Side-chain substitutions at the interface between a minibinder and the acetyltransferase YpeA

An arginine on a loop of YpeA, an acetyltransferase from Clostridium, is the most distinctive residue of the site considered here. It presents a positive charge beside a group of strands rich in aromatic side chains, across which lies a helical minibinder of 65 residues. All structures and all effects on binding described below come from a computational model, and none has been measured.

The target sequence is: MNNGIVVQAMKELDIDQVLKLWSDIFGSSFLESSVTKSDLIGYLKKNPETSSVACNGDGKVIGALLCGNDGVRGFIYHIAIYEEYRVNEINKSMLDRSLKKLKEVGIKTGFIFTQKYNHDTDVAFNSIGWDVIPNEFNLNI

The starting binder sequence is: SKTIREYYKEIFKILQEYKPKSFEELMDLFYEEFGEELAEDLSEDEIKEFISAARSMFNHVHHFQ

Predicted starting complex, target first:
């Protein structure tokens, strides 16, 4: 499907729109776990290619996920997409891109944090060494 | 009885609720509640994997930048 939607690496210039997307989707729970823009810039520098965004033809960020690693395991969380775009398999595209990028840096197992859980998805991820945790990951410690 | 995945959820819950400042504190809190159950529910190899994964979660929470 070619709707002008592009899935690509999250970049520093995307962060303002990504924070707005997360605020729109996660609401008050995101506010309790929110991180500063400075924190995200540092995260992207340490993990330069593994987080994903989806952008529409106007350059608007309409989907995002955060993805990093600790040298042993990967972490994928804050998976979000505006509701009007959910019928386009965009979440799968962002996730597949990030898993591929992690594999390229030697990370083949990890955790996916999402409230959107179902049995078929869980089985598929377990078969490739990933565990789905049906909770959002809070970063504010 | 719990699976290893269910125990991962308990580790994450402790990280969020108690905000332990060391991996040792995290595991002390976890073992206080689940230590006997963990030993009954998981094989020796699964326990090793669990501890490694709990350390990964702890380190990621404390090294986010």
């Amino acid at each position: 499907m070619n709707n002008g939607i592009v899935v690509q690496a999250m970049k520093e210039l995307d962060i303002d729109q990504v924070l707005k997307l997360w605020s729109d989707i996660f609401g008050s729970s995101f506010l309790e776990s929110s991180v500063t823009k400075s924190d995200l810039i540092g995260y992207l520098k340490k993990n330069p290619e593994t987080s994903s965004v989806a952008c529409n033809g106007d350059g608007k960020v309409i989907g995002a996920l955060l993805c990093g690693n600790d040298g042993v395991r990967g972490f994928i969380y804050h998976i979000a997409i505006y509701e009007e775009y959910r019928v386009n398999e965009i979440n799968k595209s962002m996730l597949d891109r990030s898993l591929k990028k992690l594999k390229e840096v030697g990370i083949k197992t990890g955790f996916i944090f999402t409230q959107k859980y179902n049995h078929d998805t869980d089985v598929a991820f377990n078969s490739i060494g990933w565990d789905v945790i049906p909770n959002e990951f809070n970063l504010n410690i | 009885s719990k699976t290893i995945r269910e125990y991962y959820k308990e580790i994450f819950k402790i990280l969020q609720e108690y905000k332990p400042k060391s991996f040792e504190e995290l595991m002390d809190l976890f073992y206080e509640e689940f230590g006997e159950e963990l030993a009954e529910d998981l094989s020796e190899d699964e326990i090793k994997e669990f501890i490694s994964a709990a350390r990964s979660m702890f380190n990621h929470v404390h090294h986010f930048q």

Helix 3 of the binder meets this arginine, R73, along with the target's F75, Y77 and F111. Helix 1 lies against the target's F111, F113 and residues between D122 and N138. Each candidate is made from the current lead, the best design so far, and is compared with it.

The first candidate carries S52D in helix 3, where the serine hydrogen-bonds to the target's R73, partly through backbone. In the model, it seems that this variant binds less strongly than the current lead. D52 forms a salt bridge with R73, but the binder's E49 loses its own, so the new charge may merely displace an existing partner. The serine stays.

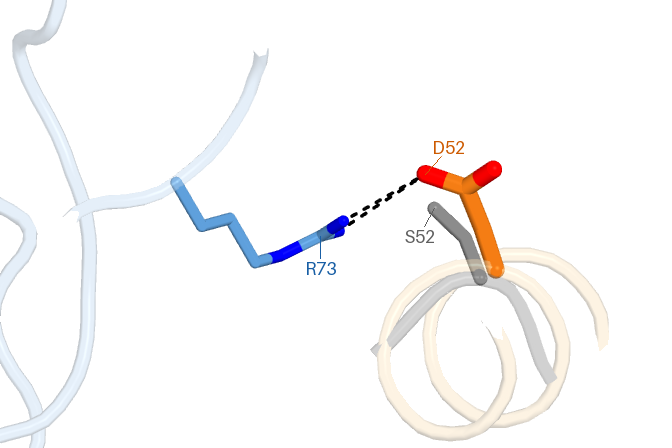
S52D beside the target's R73, with the old side chain in gray, the new one in orange and the target residue in blue. Here and below, any dashes link polar atoms that lie close in one sampled model; the description keeps to bonds found in a majority of the models.

S22T alters a binder loop residue that has no steady contact with the target. In short, the prediction is that binding is likely unchanged. The threonine makes no lasting contact either, which probably explains the result, and it is not retained.

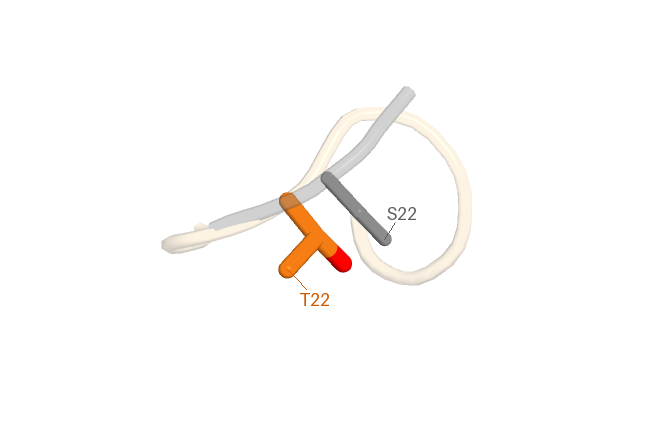
S22T, with no target residue near enough to be drawn.

The next candidate combines E17K, S52D and H60D. E17 in helix 1 has no stable partner on the target, S52 bonds to R73, and H60 in helix 3 nestles among the target's Y43, F75, Y77 and F137, hydrogen-bonding to Y77. The computed call is that binding is down. D60 hydrogen-bonds to both tyrosines, but D52 only grazes R73, K17 remains free, and the target's F137 loses contact with binder positions 12 and 60. The loss cannot be assigned to one substitution, and the set is dropped.

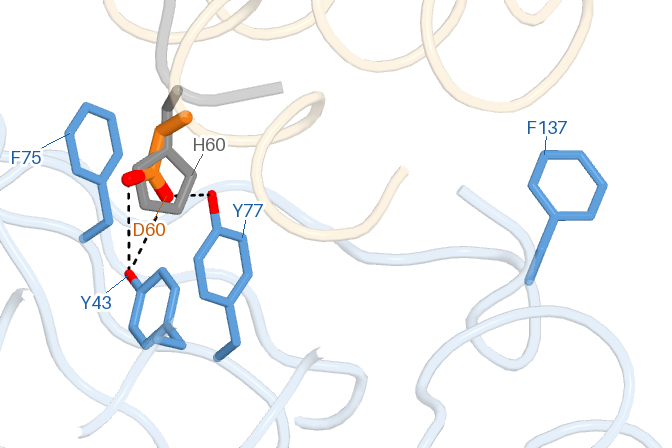
H60D among the target's Y43, F75, Y77 and F137.

V61I enlarges a helix 3 residue that rests against the target's F137 and I141. Once it is made, the binder is expected to grip about as tightly as the current lead. The isoleucine touches F137 alone, so its extra carbon appears to add no useful burial. The lead is unchanged.

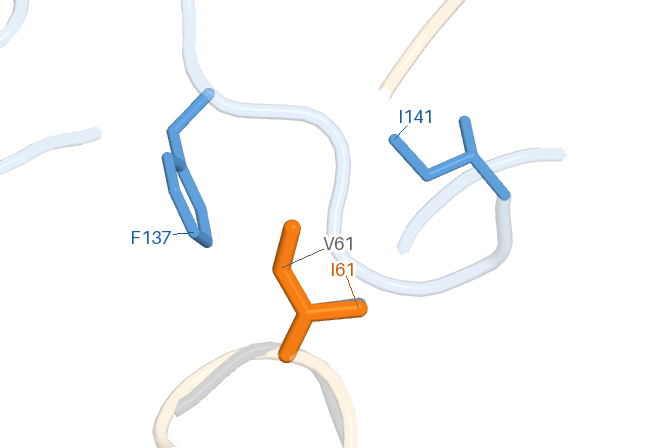
V61I with the target's F137 and I141.

M57T replaces a helix 3 methionine lying against the target's F111. This variant appears, by prediction, to bind less strongly and is set aside. The threonine only brushes F75 and F111, and the binder's H60 loses its packing against Y77 and F137. A short, polar side chain probably cannot fill the space over these rings as methionine does.

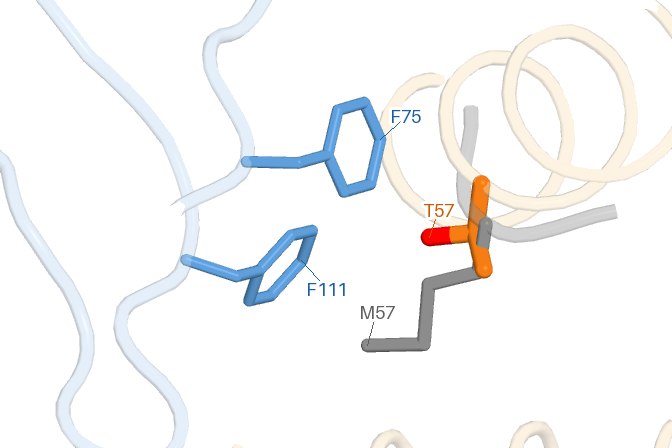
M57T with the target's F75 and F111.

S56Y places a tyrosine in helix 3 where the serine hydrogen-bonds to the target's D70 and R73. Put briefly, predicted binding is far worse, and the serine is kept. The model finds no reliable placement for the binder, so new contacts cannot be read. A plausible inference is that the ring is too large for a position so close to the target's loop.

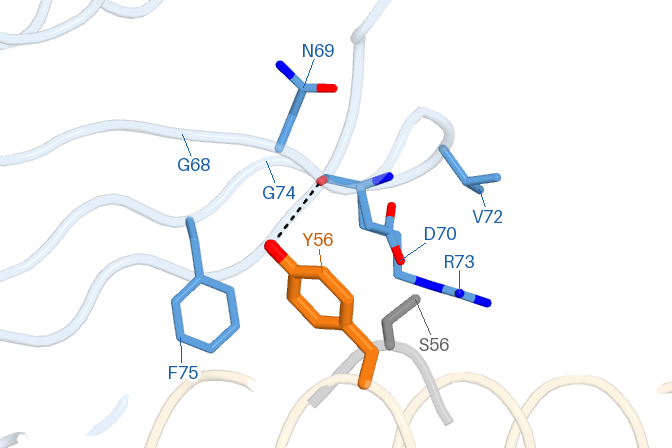
S56Y with the target's G68, N69, D70, V72, R73, G74 and F75.

Q16M, E17K and V61I are then made together. Q16 in helix 1 touches the target's N138, E17 is free of the target, and V61 meets F137 and I141. Here the model's call is that binding is up, and the candidate becomes the current lead with all three substitutions. The binder shifts: M16 settles against F137 and L139, I61 skims L139 and N140, and K17 stays free. The binder's K9 gains contact with Y117 and a salt bridge to D122, although some other packing is lost. Methionine may suit the hydrophobic residues of this loop, but its contribution is not isolated.

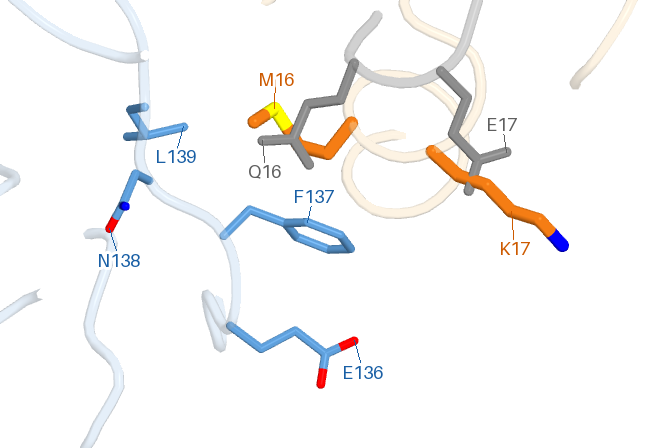
Q16M and E17K with the target's E136, F137, N138 and L139.

H63K changes a residue in the binder's terminal loop that lightly touches the target's I141. With it in place, the modelled grip is about as tight as that of the current lead. The lysine finds no steady partner, which suggests that the position matters little in this pose, and it is not adopted.

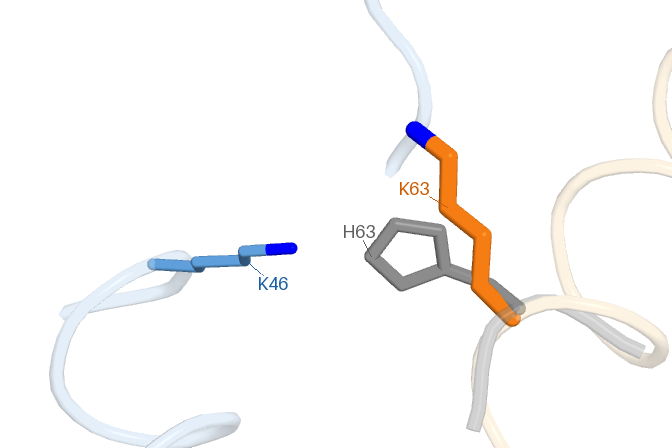
H63K near the target's K46.

Another candidate joins F12I, S56V, M57L and F64M. In the lead, F12 of helix 1 sits among the target's F113, I133, N135 and L139, S56 bonds to D70, M57 covers F111, and F64 has no steady contact. It seems from the model that this variant binds far less strongly, and it is discarded. In a shifted pose, I12 reaches only I133, V56 exchanges the D70 bond for contact with F75, L57 touches F111 and F113, and M64 is free. Losing the ring at 12 and the hydroxyl at 56 may both matter, but their effects cannot be separated.

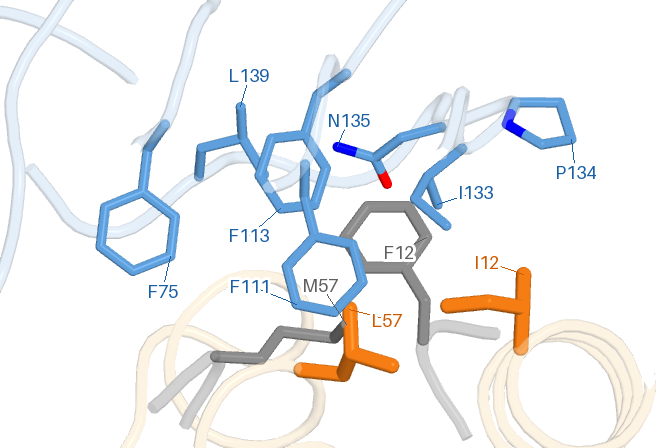
F12I and M57L with target residues including F75, F111, F113, I133 and L139.

Y8W replaces a helix 1 tyrosine that lies against the target's F111 and D131. The short version is that binding is predicted to be much worse, so Y8 remains. No dependable pose emerges to explain this, although the broader indole may simply not fit where the tyrosine does.

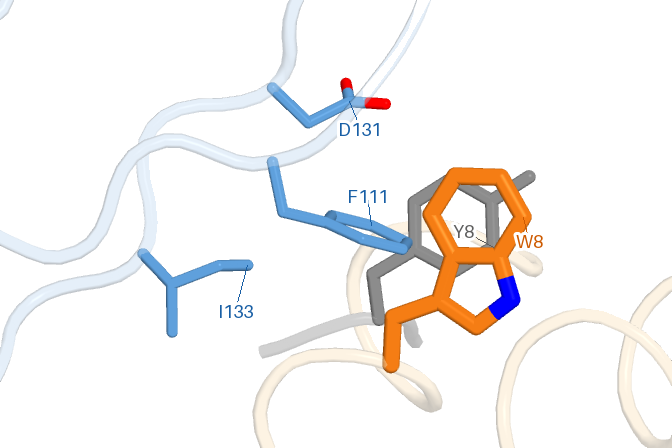
Y8W with the target's F111, D131 and I133.

K9W puts tryptophan at the neighboring position, where the lysine touches the target's Y117 and P134 and pairs with D122. The computed verdict is that binding is flat. W9 lies along I133 and P134 and hydrogen-bonds to the backbone of V132, which may compensate for the lost salt bridge. The lead keeps its lysine.

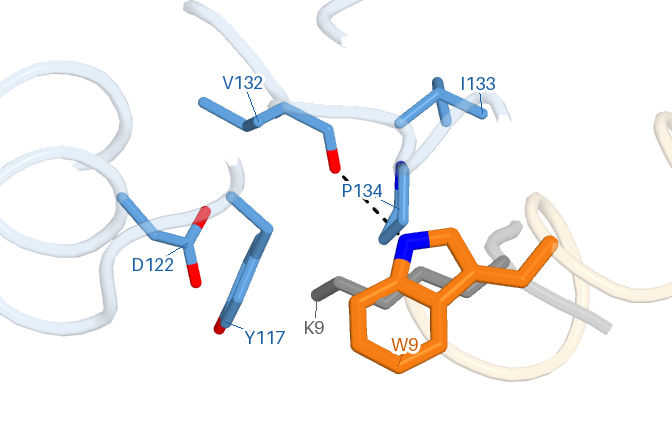
K9W with the target's Y117, D122, V132, I133 and P134.

R5M, F12D and F64P come as a group. R5 in helix 1 hydrogen-bonds to the target's N126 and forms a salt bridge with D131, F12 occupies the patch around F113 and I133, and F64 has no steady partner. Once these are made, the binder is expected to hold far more loosely, and none is kept. The model cannot place it with confidence. A carboxylate on a largely hydrophobic patch and the removal of the arginine are both plausible causes.

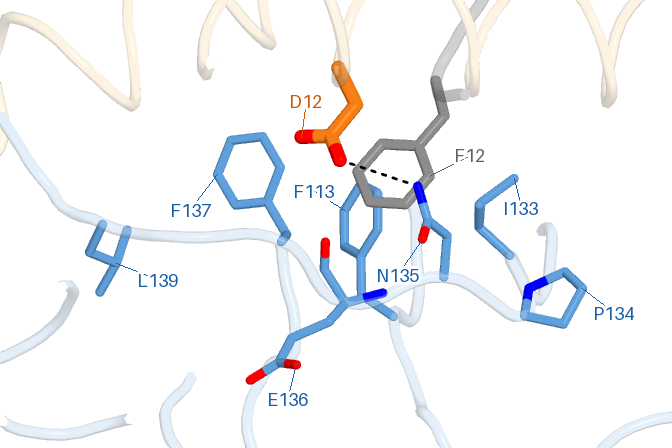
F12D with target residues including F113, I133, N135 and L139.

Y8F, S52T, I61P and F64W form the next candidate. Y8 contacts the target's F111 and D131, S52 bonds to R73, I61 skims L139 and N140, and F64 is unengaged. The variant appears in the model to bind far more weakly than the current lead, which therefore stands. Its pose is too uncertain to interpret. Proline may disturb the end of helix 3, but the other substitutions could also contribute.

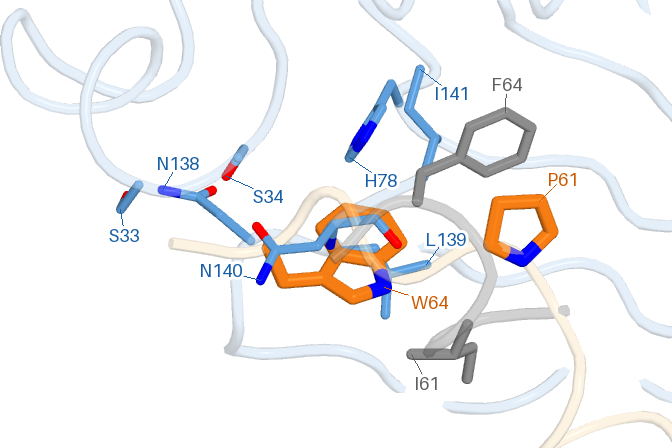
F64W and I61P, laid onto the earlier design's pose, with target residues including S33, S34, H78, L139 and N140.

M16Q, F34Y, H60D and H63K are also tried together. M16 rests on the target's F137 and L139, F34 in helix 2 has no steady target contact, H60 touches F75 and hydrogen-bonds to Y43 and Y77, and H63 grazes I141. In brief, the prediction is likely better binding, and all four pass into the new lead. The restored Q16 hydrogen-bonds to N135, Y34 remains free, D60 lies against F75 and bonds to Y77, and K63 reaches Y43. The binder's F64 also regains the target's V35 and D39. Better seating of the binder's tail may explain the gain. Since H60D earlier belonged to a losing set and H63K alone was neutral, no single substitution can be credited.

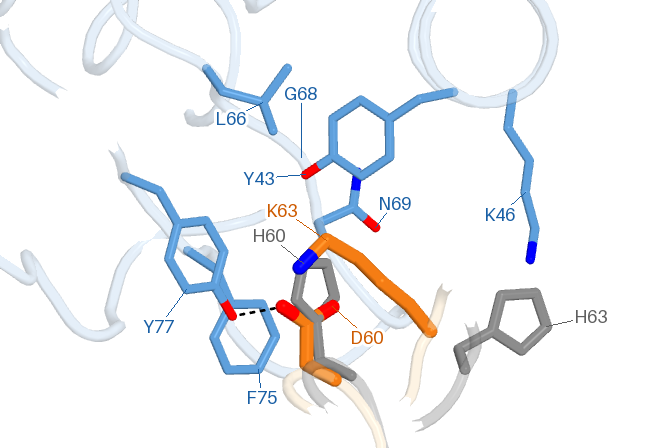
H60D and H63K with target residues including Y43, K46, F75 and Y77.

R5M, D60G and H62E follow. R5 contacts the target's N126 and pairs with D131, D60 engages F75 and Y77, and H62 in helix 3 touches I141. The model's call is that binding is sharply down, and the lead is retained. The pose shifts, with M5 touching D131 and I133 without a salt bridge, G60 holding Y77 only through a backbone hydrogen bond, and E62 unengaged. The binder's K9 also loses its bridge to D122, and K63 leaves Y43. Attachment is probably weakened at both ends of the binder, in unknown proportions.

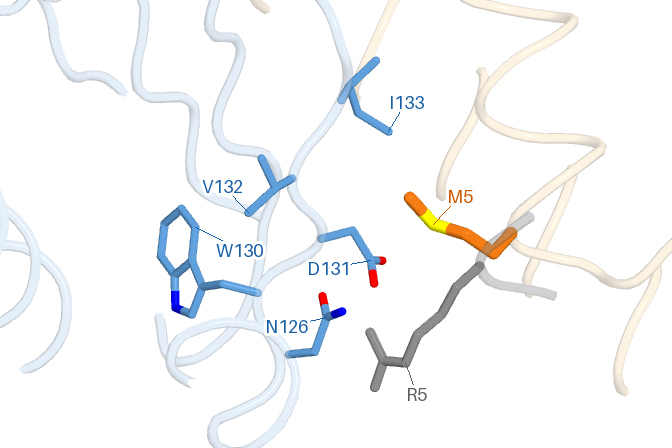
R5M with the target's N126, W130, D131, V132 and I133.

S52D is now made alone on the current lead, whose serine still hydrogen-bonds to the target's R73. With this change, the binder is predicted to grip more tightly, and the substitution is kept. D52 forms a salt bridge with R73 and the binder's F12 gains contact with I141, while S56 loses a hydrogen bond to R73. This time no loss of an E49 bridge accompanies the change, so the new ion pair may be a net gain where it was previously an exchange.

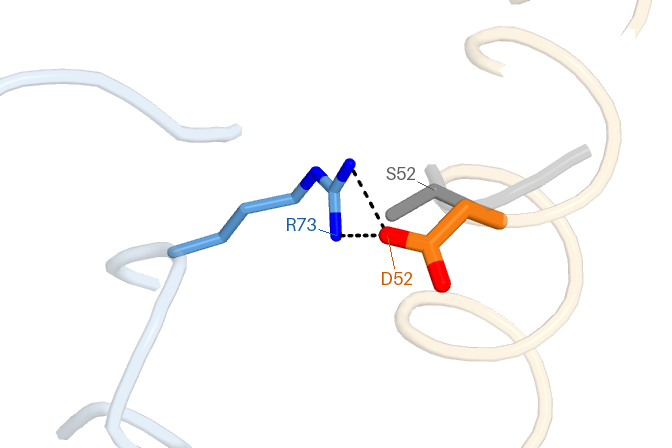
S52D with the target's R73.

This candidate is the best design overall, with a confidently modelled interface and far better predicted binding than the start. It differs from the starting binder by E17K, F34Y, S52D, H60D, V61I and H63K.

Its sequence is: SKTIREYYKEIFKILQKYKPKSFEELMDLFYEEYGEELAEDLSEDEIKEFIDAARSMFNDIHKFQ

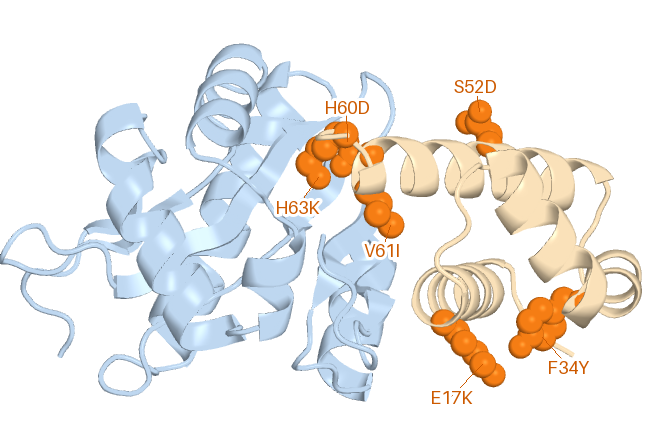
The whole final complex, with the target in pale blue, the binder in pale orange and the side chains that differ from the start as orange spheres.

On helix 1, the predictions favor aromatic packing accompanied by positive charges: Y8 against the target's F111, F12 on the patch formed by F113, I133 and L139, and R5 and K9 paired with D131 and D122. Position 9 also tolerates tryptophan, whereas position 8 does not. Support for R5 and F12 rests on their contacts and on grouped substitutions, so it is less direct. Both glutamine and methionine at position 16 appear in improved designs.

On helix 3, the predictions favor a small hydrogen-bonding residue at 56 for the target's D70 and a long hydrophobic one at 57 for F111 and F113. Position 60 appears to want a side chain, such as aspartate or histidine, that lies against F75 and bonds to Y77, while I61, K63 and F64 extend the interface to the target's I141, Y43 and V35. Aspartate at 52 is favored opposite R73 only in the later background, so a substitution rejected once can merit another test after the interface changes. The predictions argue against a bulky ring at 56, a larger ring at 8 and a short polar residue at 57 and, less certainly, against removing R5 or F12 or placing glycine at 60 or proline at 61.